# Nanobody variants against a nucleotidyl transferase domain

The starting design was a 121-residue nanobody (VHH), modelled against a polymerase nucleotidyl transferase domain-containing protein from Nitrobacteraceae. It met the target with both its framework and its three binding loops, CDR1 to CDR3. All structures and effects on binding described here were computed by a prediction model, not measured.

Target sequence: MTDVADIPLQTLIGKLRELAPALRAAGVKRLHIFGSRARGDARPDSDLDVLVETTSREEAPRFDYFKVLHLIEDHVGVRVQISMRDLLKPRMAERIADDLIEVF

Starting design: QVQLVESGGGMVQPGGSLRLSCAASGFTFSDYIMSWVRRAPGKGPEWVSYITDDSSIIDYADSVKGRFTISRDNAKNTLYLQMNSLKPEDTALYYCARFDDGYDLQRLDIWGQGTQVTVSS

Computed backbone of the complex, before any changes:
Amino acid sequence: MTDVADIPLQTLIGKLRELAPALRAAGVKRLHIFGSRARGDARPDSDLDVLVETTSREEAPRFDYFKVLHLIEDHVGVRVQISMRDLLKPRMAERIADDLIEVF
Amino acid sequence: QVQLVESGGGMVQPGGSLRLSCAASGFTFSDYIMSWVRRAPGKGPEWVSYITDDSSIIDYADSVKGRFTISRDNAKNTLYLQMNSLKPEDTALYYCARFDDGYDLQRLDIWGQGTQVTVSS
């Protein structure tokens, strides 16, 4: 597994943006990075934290969690943690609000 | 130690019903978002449904909406999936899964061993 701590943040954002059409086809409306990689204090073994805003129950295409996870991990080469915006508890949402970096 | 144990699977004819249970131990069940995930033979996992810790948000995959009902009993540390109007395409190994609800991360990181559901005529 590639150590993402050595990859510049802008390169990481660029890799994720390359996936935007595929991620939208899998039900991702918006994507942010947060956590240690967004703050600039990631360790070599840190996961990539992504926050997704998904299509609603009535929208197509429906969000496909595992497809999104594998698309991102295969492309960036590190373990990924996906959080869903609609499922964040208020305390967690407040905690990460200043860390968010919009990718699309 | 965290443990999720699914039960209630079996063989059933199309149109039949089954109720799956997932007994949780080793963690504070009422703090976690829970989900059901299924894997048909030779296929990747499919997210079936999820339910928030207080049951205020519940959602389903389009393929099961209107037929399956997720629920939880936090007093019994148990997650349920009522499956009605079963179809052959519902045949799969069904897993109970916990979202990791730590301060920094949320992801599906704890799975049970699964319970087999087979729908055939």

Numbering runs sequentially along each chain rather than by an antibody scheme, and residues belong to the binder unless marked as the target's.

Framework residues Val37, Pro45 and Trp111 gathered around target Phe66, while Trp47 lay against target Tyr65 and Met84. From CDR3, Leu108 touched target Tyr65 and Phe66, and Phe99 met target Met84. Ile33, Tyr50 and Ile57 covered target Leu87. Alongside these largely hydrophobic contacts, Asp53 formed a salt bridge with target Lys89, as did Asp59 with target Arg62. Each variant was built on and compared with the best design so far, called the working design.

1. Relative to the starting design, isoleucine in place of Leu105 was predicted to leave complex formation unaffected. This CDR3 leucine only grazed target Asp49, Gln81, Ser83 and Met92, and isoleucine held no steady contact. There was probably little packing to lose, and the starting design stayed.

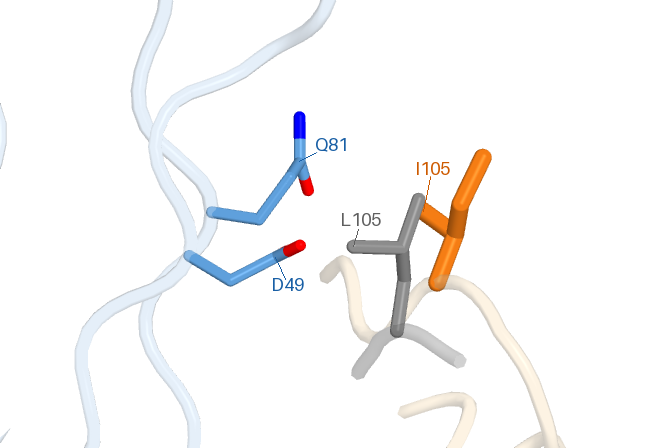
Isoleucine in place of Leu105, with the old side chain gray, the new one orange, and target Asp49 and Gln81 blue. Throughout, dashed lines are the polar contacts of just the one model drawn; some don't hold up in repeat predictions, and the text doesn't count them.

2. With glycines in place of both Asp104 and Leu105, the nanobody ended up a stronger predicted binder. The old CDR3 residues had touched the target only lightly, and so did the new ones, Gly104 near target Ser83 and Met92, and Gly105 near target Ile82 and Ser83. The salt bridge from Asp53 to target Lys89 was lost. These contacts do not explain the gain, though glycine's backbone freedom may have let the loop settle differently. Neither substitution can be credited alone, and both entered the working design.

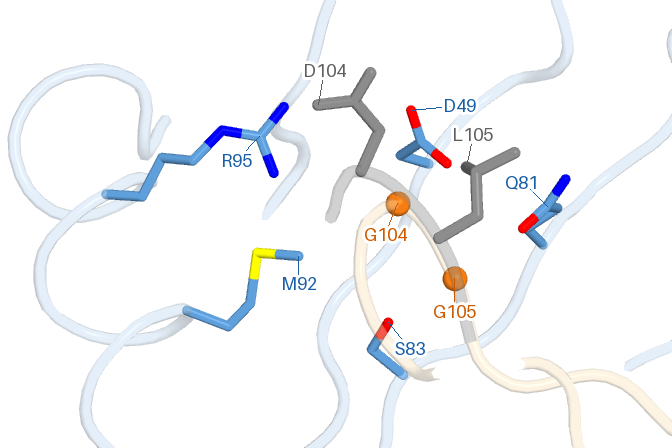
Glycines in place of Asp104 and Leu105, with target Asp49, Gln81, Ser83, Met92 and Arg95.

3. Next came threonine in place of Ile33 and methionine in place of Gln106. Predicted affinity was neither raised nor lowered. In CDR1, threonine gave up the contact with target Leu87. In CDR3, methionine kept the backbone hydrogen bonds to target Tyr65 and Ile82, but leaned on target Tyr65 and Met84 instead of Ser83 and Leu87. Losses and gains may have balanced, and neither substitution was kept.

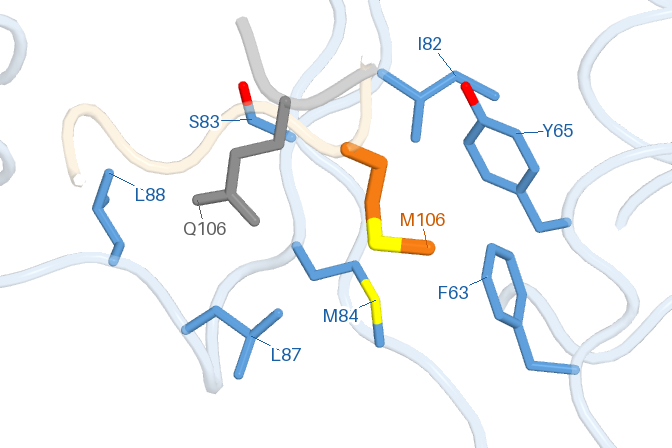
Methionine in place of Gln106, with target residues including Tyr65, Ile82, Ser83, Met84 and Leu87.

4. The variant with glutamine in place of Arg107 and tryptophan in place of Leu108 was a weaker predicted binder than the working design. In CDR3, Arg107 had rested on target Gln81, close to the like charge of target Arg79, and Leu108 on target Tyr65 and Phe66. The variant could not be placed confidently, so its contacts are unknown. Tryptophan may have been too bulky, but its effect cannot be separated from the loss of arginine. Both were dropped.

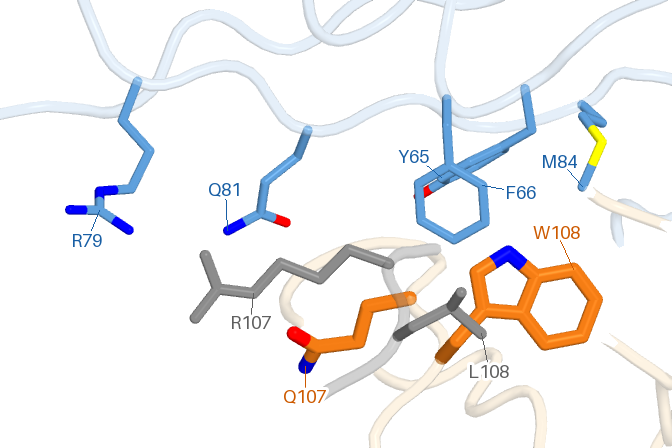
Glutamine in place of Arg107 and tryptophan in place of Leu108, with target Tyr65, Phe66, Arg79, Gln81 and Met84.

5. Relative to the working design, tyrosine in place of Ile57 together with lysine in place of Arg107 was predicted to disfavor complex formation. The CDR2 tyrosine still touched target Leu87, and lysine still met target Gln81, without the close approach to target Arg79. Asp101 gained a salt bridge to target Lys89, while Tyr60 lost its backbone hydrogen bond to target Arg62. These mixed changes point to no clear cause, and the pair was set aside.

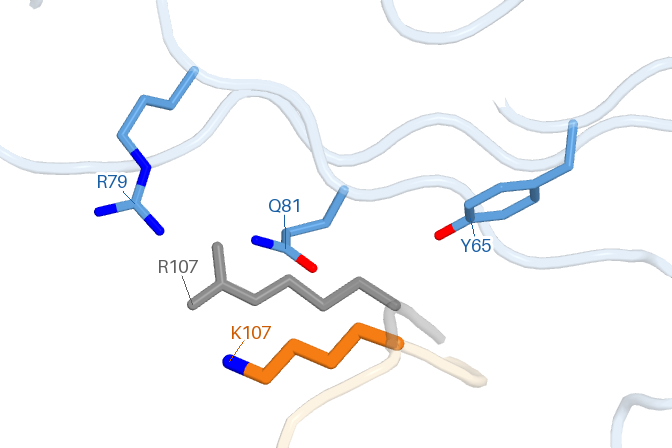
Lysine in place of Arg107, with target Tyr65, Arg79 and Gln81.

6. With leucine in place of Gly105 and methionine in place of Gln106, the nanobody was expected to bind much like the working design. Leucine reached target Phe34 and Met92, and Asp53 regained its salt bridge. Methionine, however, lost the backbone hydrogen bonds of Gln106 and only brushed target Ile82. The new packing may have offset that loss, and the working design stood.

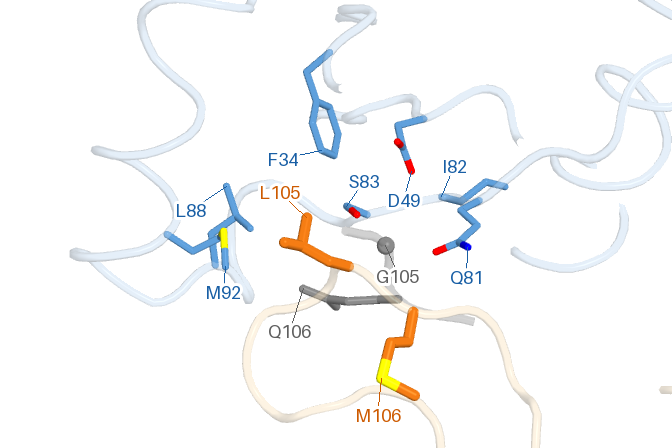
Leucine in place of Gly105 and methionine in place of Gln106, with target residues including Phe34, Ile82, Ser83 and Met92.

7. Glutamate in place of Asp31 neither raised nor lowered the computed affinity. This CDR1 position went from a glancing contact with target Lys89 to a backbone hydrogen bond with it. Such a bond can be worth little when water is an equally good partner, which may apply here. Asp31 stayed.

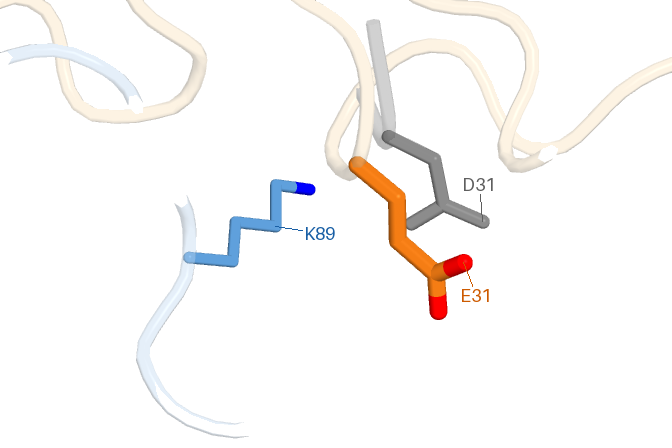
Glutamate in place of Asp31, with target Lys89.

8. The variant with asparagine in place of Asp100 and aspartate in place of Tyr103 was no different from the working design in predicted binding. Position 100 of CDR3 had no lasting target contact either way. Tyr103 had skimmed target Met92 and Arg95, whereas aspartate formed a salt bridge with that arginine. The cost of stripping water from the charges may have cancelled their attraction. Neither substitution was retained.

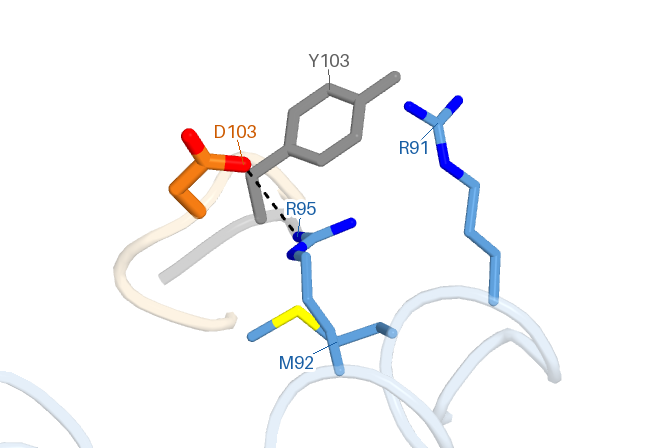
Aspartate in place of Tyr103, with target Arg91, Met92 and Arg95.

9. In the model, isoleucine in place of Leu108 seemed to leave complex formation unaffected. Both side chains sat against Tyr65 and Phe66 on a target helix. Moving the branch point of an equally large aliphatic group apparently offered these rings nothing new, so leucine remained.

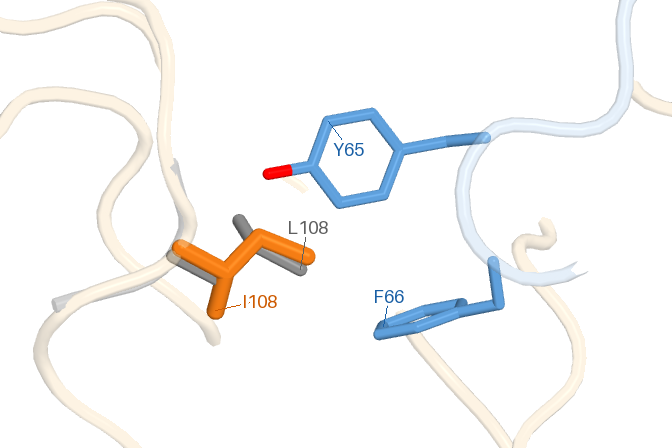
Isoleucine in place of Leu108, with target Tyr65 and Phe66.

10. With tryptophan in place of Tyr103, predicted binding ended up level with the working design. The larger ring still only skimmed target Met92 and Arg95, although Gln106 picked up a contact with target Met84. The extra aromatic surface probably went largely unused, and it was not kept.

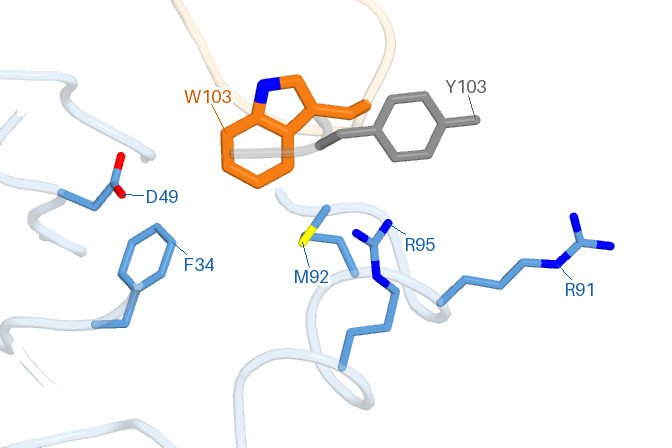
Tryptophan in place of Tyr103, with target Phe34, Asp49, Arg91, Met92 and Arg95.

11. Glutamate went in place of Gly104, and the modelled affinity held steady. Faint contacts with target Ser83 and Met92 gave way to an equally faint one with target Asp49, and Asp101 came to rest against target Lys89. Gly104 stayed, though the result suggests that glycine was not essential at this position.

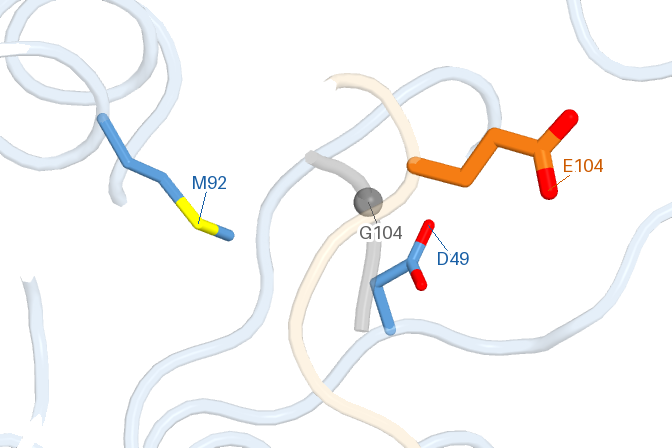
Glutamate in place of Gly104, with target Asp49 and Met92.

12. The variant with valine in place of Ile33 matched the working design in predicted binding. Valine is one carbon smaller but still reached target Leu87, which was probably enough to preserve the hydrophobic contact. A new salt bridge between Asp101 and target Lys89 brought no evident benefit, and Ile33 remained.

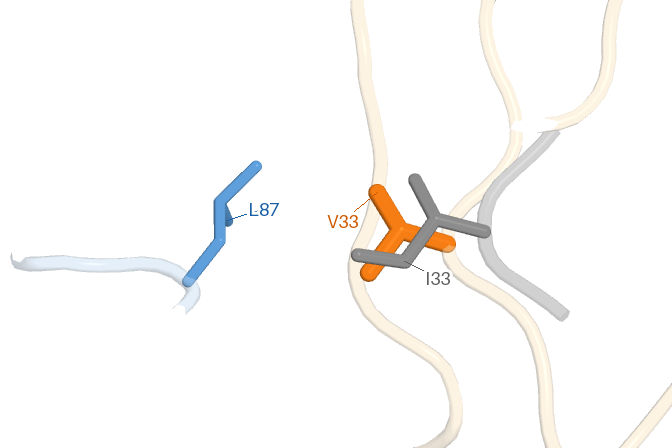
Valine in place of Ile33, with target Leu87.

13. Relative to the working design, phenylalanine in place of Tyr50 was computed to have no real effect on complex formation. The CDR2 ring held on to target Leu87 but lost target Met84, while Asp53 paired again with target Lys89. The hydroxyl appeared dispensable, but with nothing gained, tyrosine stayed.

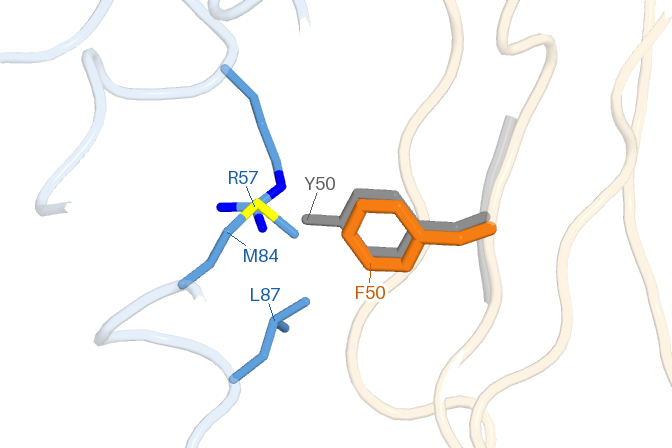
Phenylalanine in place of Tyr50, with target Arg57, Met84 and Leu87.

14. With serine in place of Asp31, the nanobody was predicted to bind about as well as before. Aspartate's slight contact with target Lys89 disappeared, and serine found no steady partner. Together with the glutamate variant, this suggests that neither length nor charge mattered much here. The substitution was not adopted.

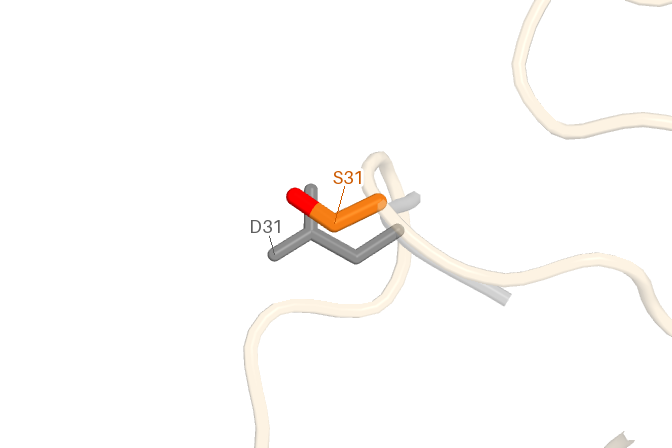
Serine in place of Asp31, with no target residue near enough to be drawn.

15. Then came phenylalanine in place of Leu108. Predicted affinity rose far above that of the working design. Phenylalanine met the same target residues, Tyr65 and Phe66, and its flat ring plausibly fitted these aromatic neighbors better than leucine or isoleucine had. Tryptophan may have been too large, though it was only tried in a pair. Asp53 also regained its salt bridge, but that had happened before without benefit. Phe108 joined the working design.

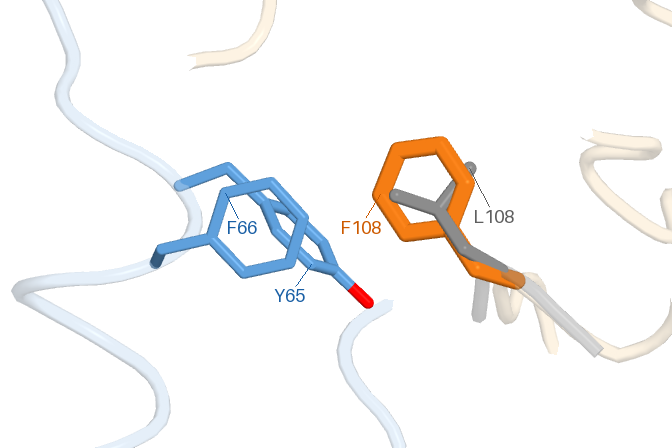
Phenylalanine in place of Leu108, with target Tyr65 and Phe66.

16. The variant with aspartate in place of Tyr103 was no different from the new working design in computed binding. The tyrosine now lay more fully against target Met92 and Arg95. Aspartate exchanged that packing for a salt bridge with target Arg95, while Asp53 lost its own with target Lys89. The trade looked roughly even, and Tyr103 stayed.

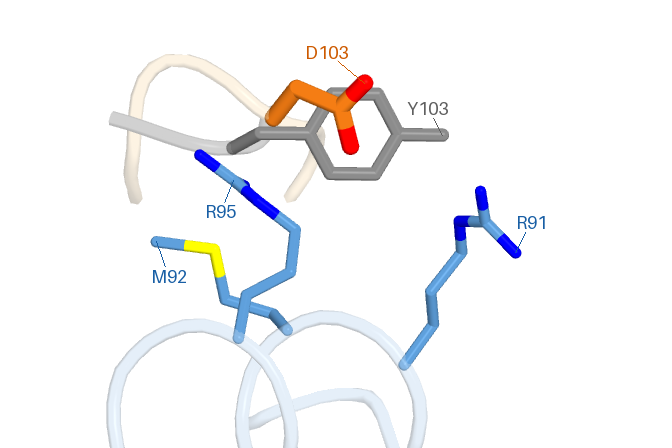
Aspartate in place of Tyr103, with target Arg91, Met92 and Arg95.

17. Relative to the working design, glutamate in place of Ile33 was predicted to disfavor complex formation strongly. Isoleucine had rested against target Leu87, and the variant gave no reliable binding geometry. Since valine was tolerated here, as was threonine in a paired variant, the likely problem was a longer, charged side chain beside a hydrophobic patch. It was discarded.

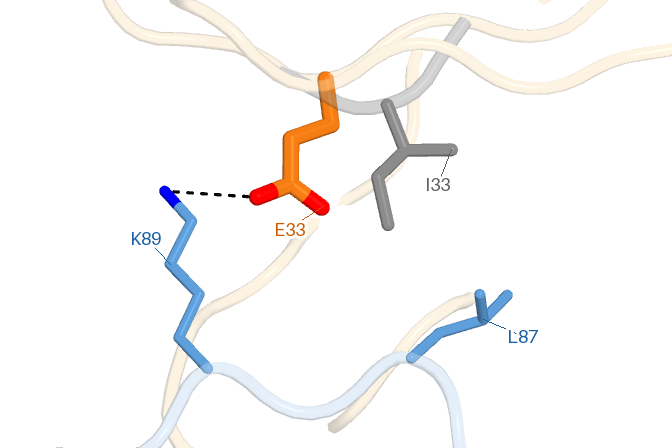
Glutamate in place of Ile33, with target Leu87 and Lys89.

18. With asparagine in place of Asp101, the nanobody ended up a stronger predicted binder. The CDR3 aspartate had hardly touched target Lys89, whereas asparagine hydrogen-bonded to the backbone of target Leu87. An amide can donate a hydrogen bond where a carboxylate cannot, which may explain the gain. Elsewhere, the backbones of Ile58 and Gly104 gained hydrogen bonds to target Arg57 and Gln81, respectively. Asp53 lost its salt bridge, Ile57 its contact with target Leu87, and Gln106 its backbone hydrogen bond to target Ser83. Asn101 was carried forward.

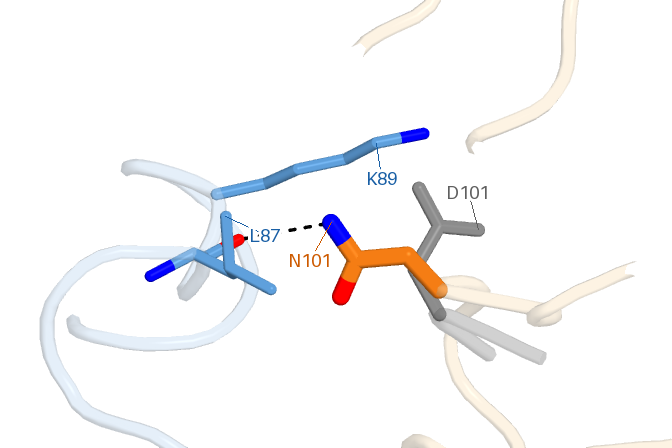
Asparagine in place of Asp101, with target Leu87 and Lys89.

19. On this background, aspartate in place of Tyr103 neither raised nor lowered the predicted affinity. Tyrosine's packing against target Arg91, Met92 and Arg95 gave way to salt bridges with the arginines. Meanwhile, Ile58 lost its hydrogen bond to target Arg57, and Tyr60 and Asp62 lost their polar links to target Arg62. The new charge pairs may only have made up for those losses, so tyrosine was retained.

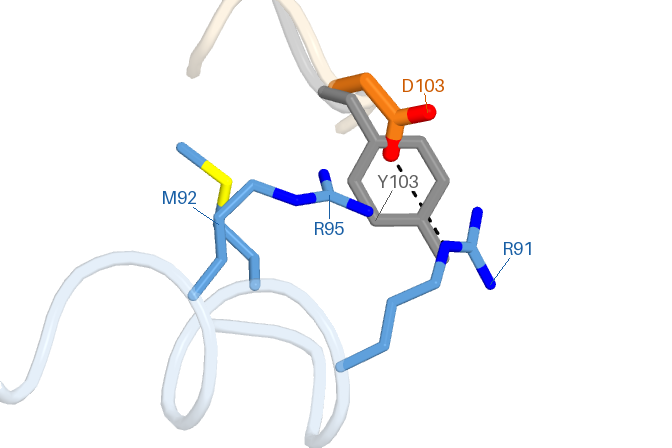
Aspartate in place of Tyr103, with target Arg91, Met92 and Arg95.

The best design overall was variant 18, which carried Asn101, Gly104, Gly105 and Phe108, all in CDR3. It was predicted to bind far better than the starting design, with moderate confidence in the modelled interface.

Final design: QVQLVESGGGMVQPGGSLRLSCAASGFTFSDYIMSWVRRAPGKGPEWVSYITDDSSIIDYADSVKGRFTISRDNAKNTLYLQMNSLKPEDTALYYCARFDNGYGGQRFDIWGQGTQVTVSS

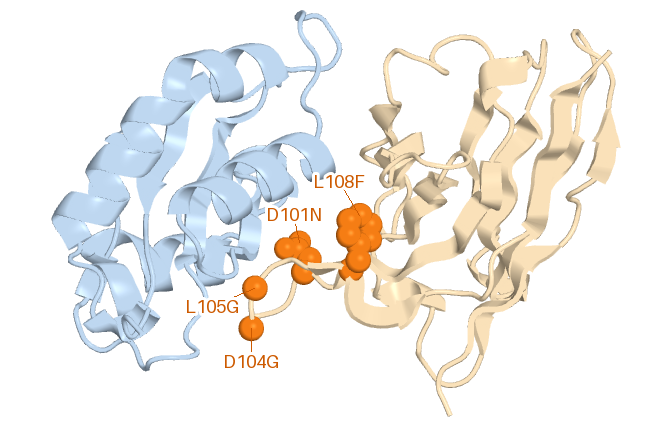
The final complex, with the target pale blue, the binder pale orange, and side chains that differ from the start as orange spheres.

For this target, the predictions favor hydrophobic cover over two patches. Target Tyr65 and Phe66 were enclosed by Val37, Pro45, Trp47, Phe99 and Phe108, with phenylalanine clearly preferred to leucine at 108. Target Leu87 was covered by Ile33, Tyr50 and Phe99. Here the predictions favor a compact, uncharged residue at 33 and accept either tyrosine or phenylalanine at 50.

Around these patches, they favor a neutral amide at 101 that can reach the target backbone, and the glycine pair at 104 and 105 over the original aspartate and leucine. Gln106 also bonded to the target backbone, at Met84, while Ile58, Asp59, Tyr60 and Asp62 made polar contacts with the target's loop residues Arg57 and Arg62.

The predictions argue against glutamate at 33, and against the pairs Gln107 with Trp108 and Tyr57 with Lys107. Both pairs removed Arg107, so keeping it is prudent, although its role was never isolated. Extra salt bridges were a poor guide: aspartate at 103 never improved predicted binding, and bridges to target Lys89 came and went without tracking the outcome.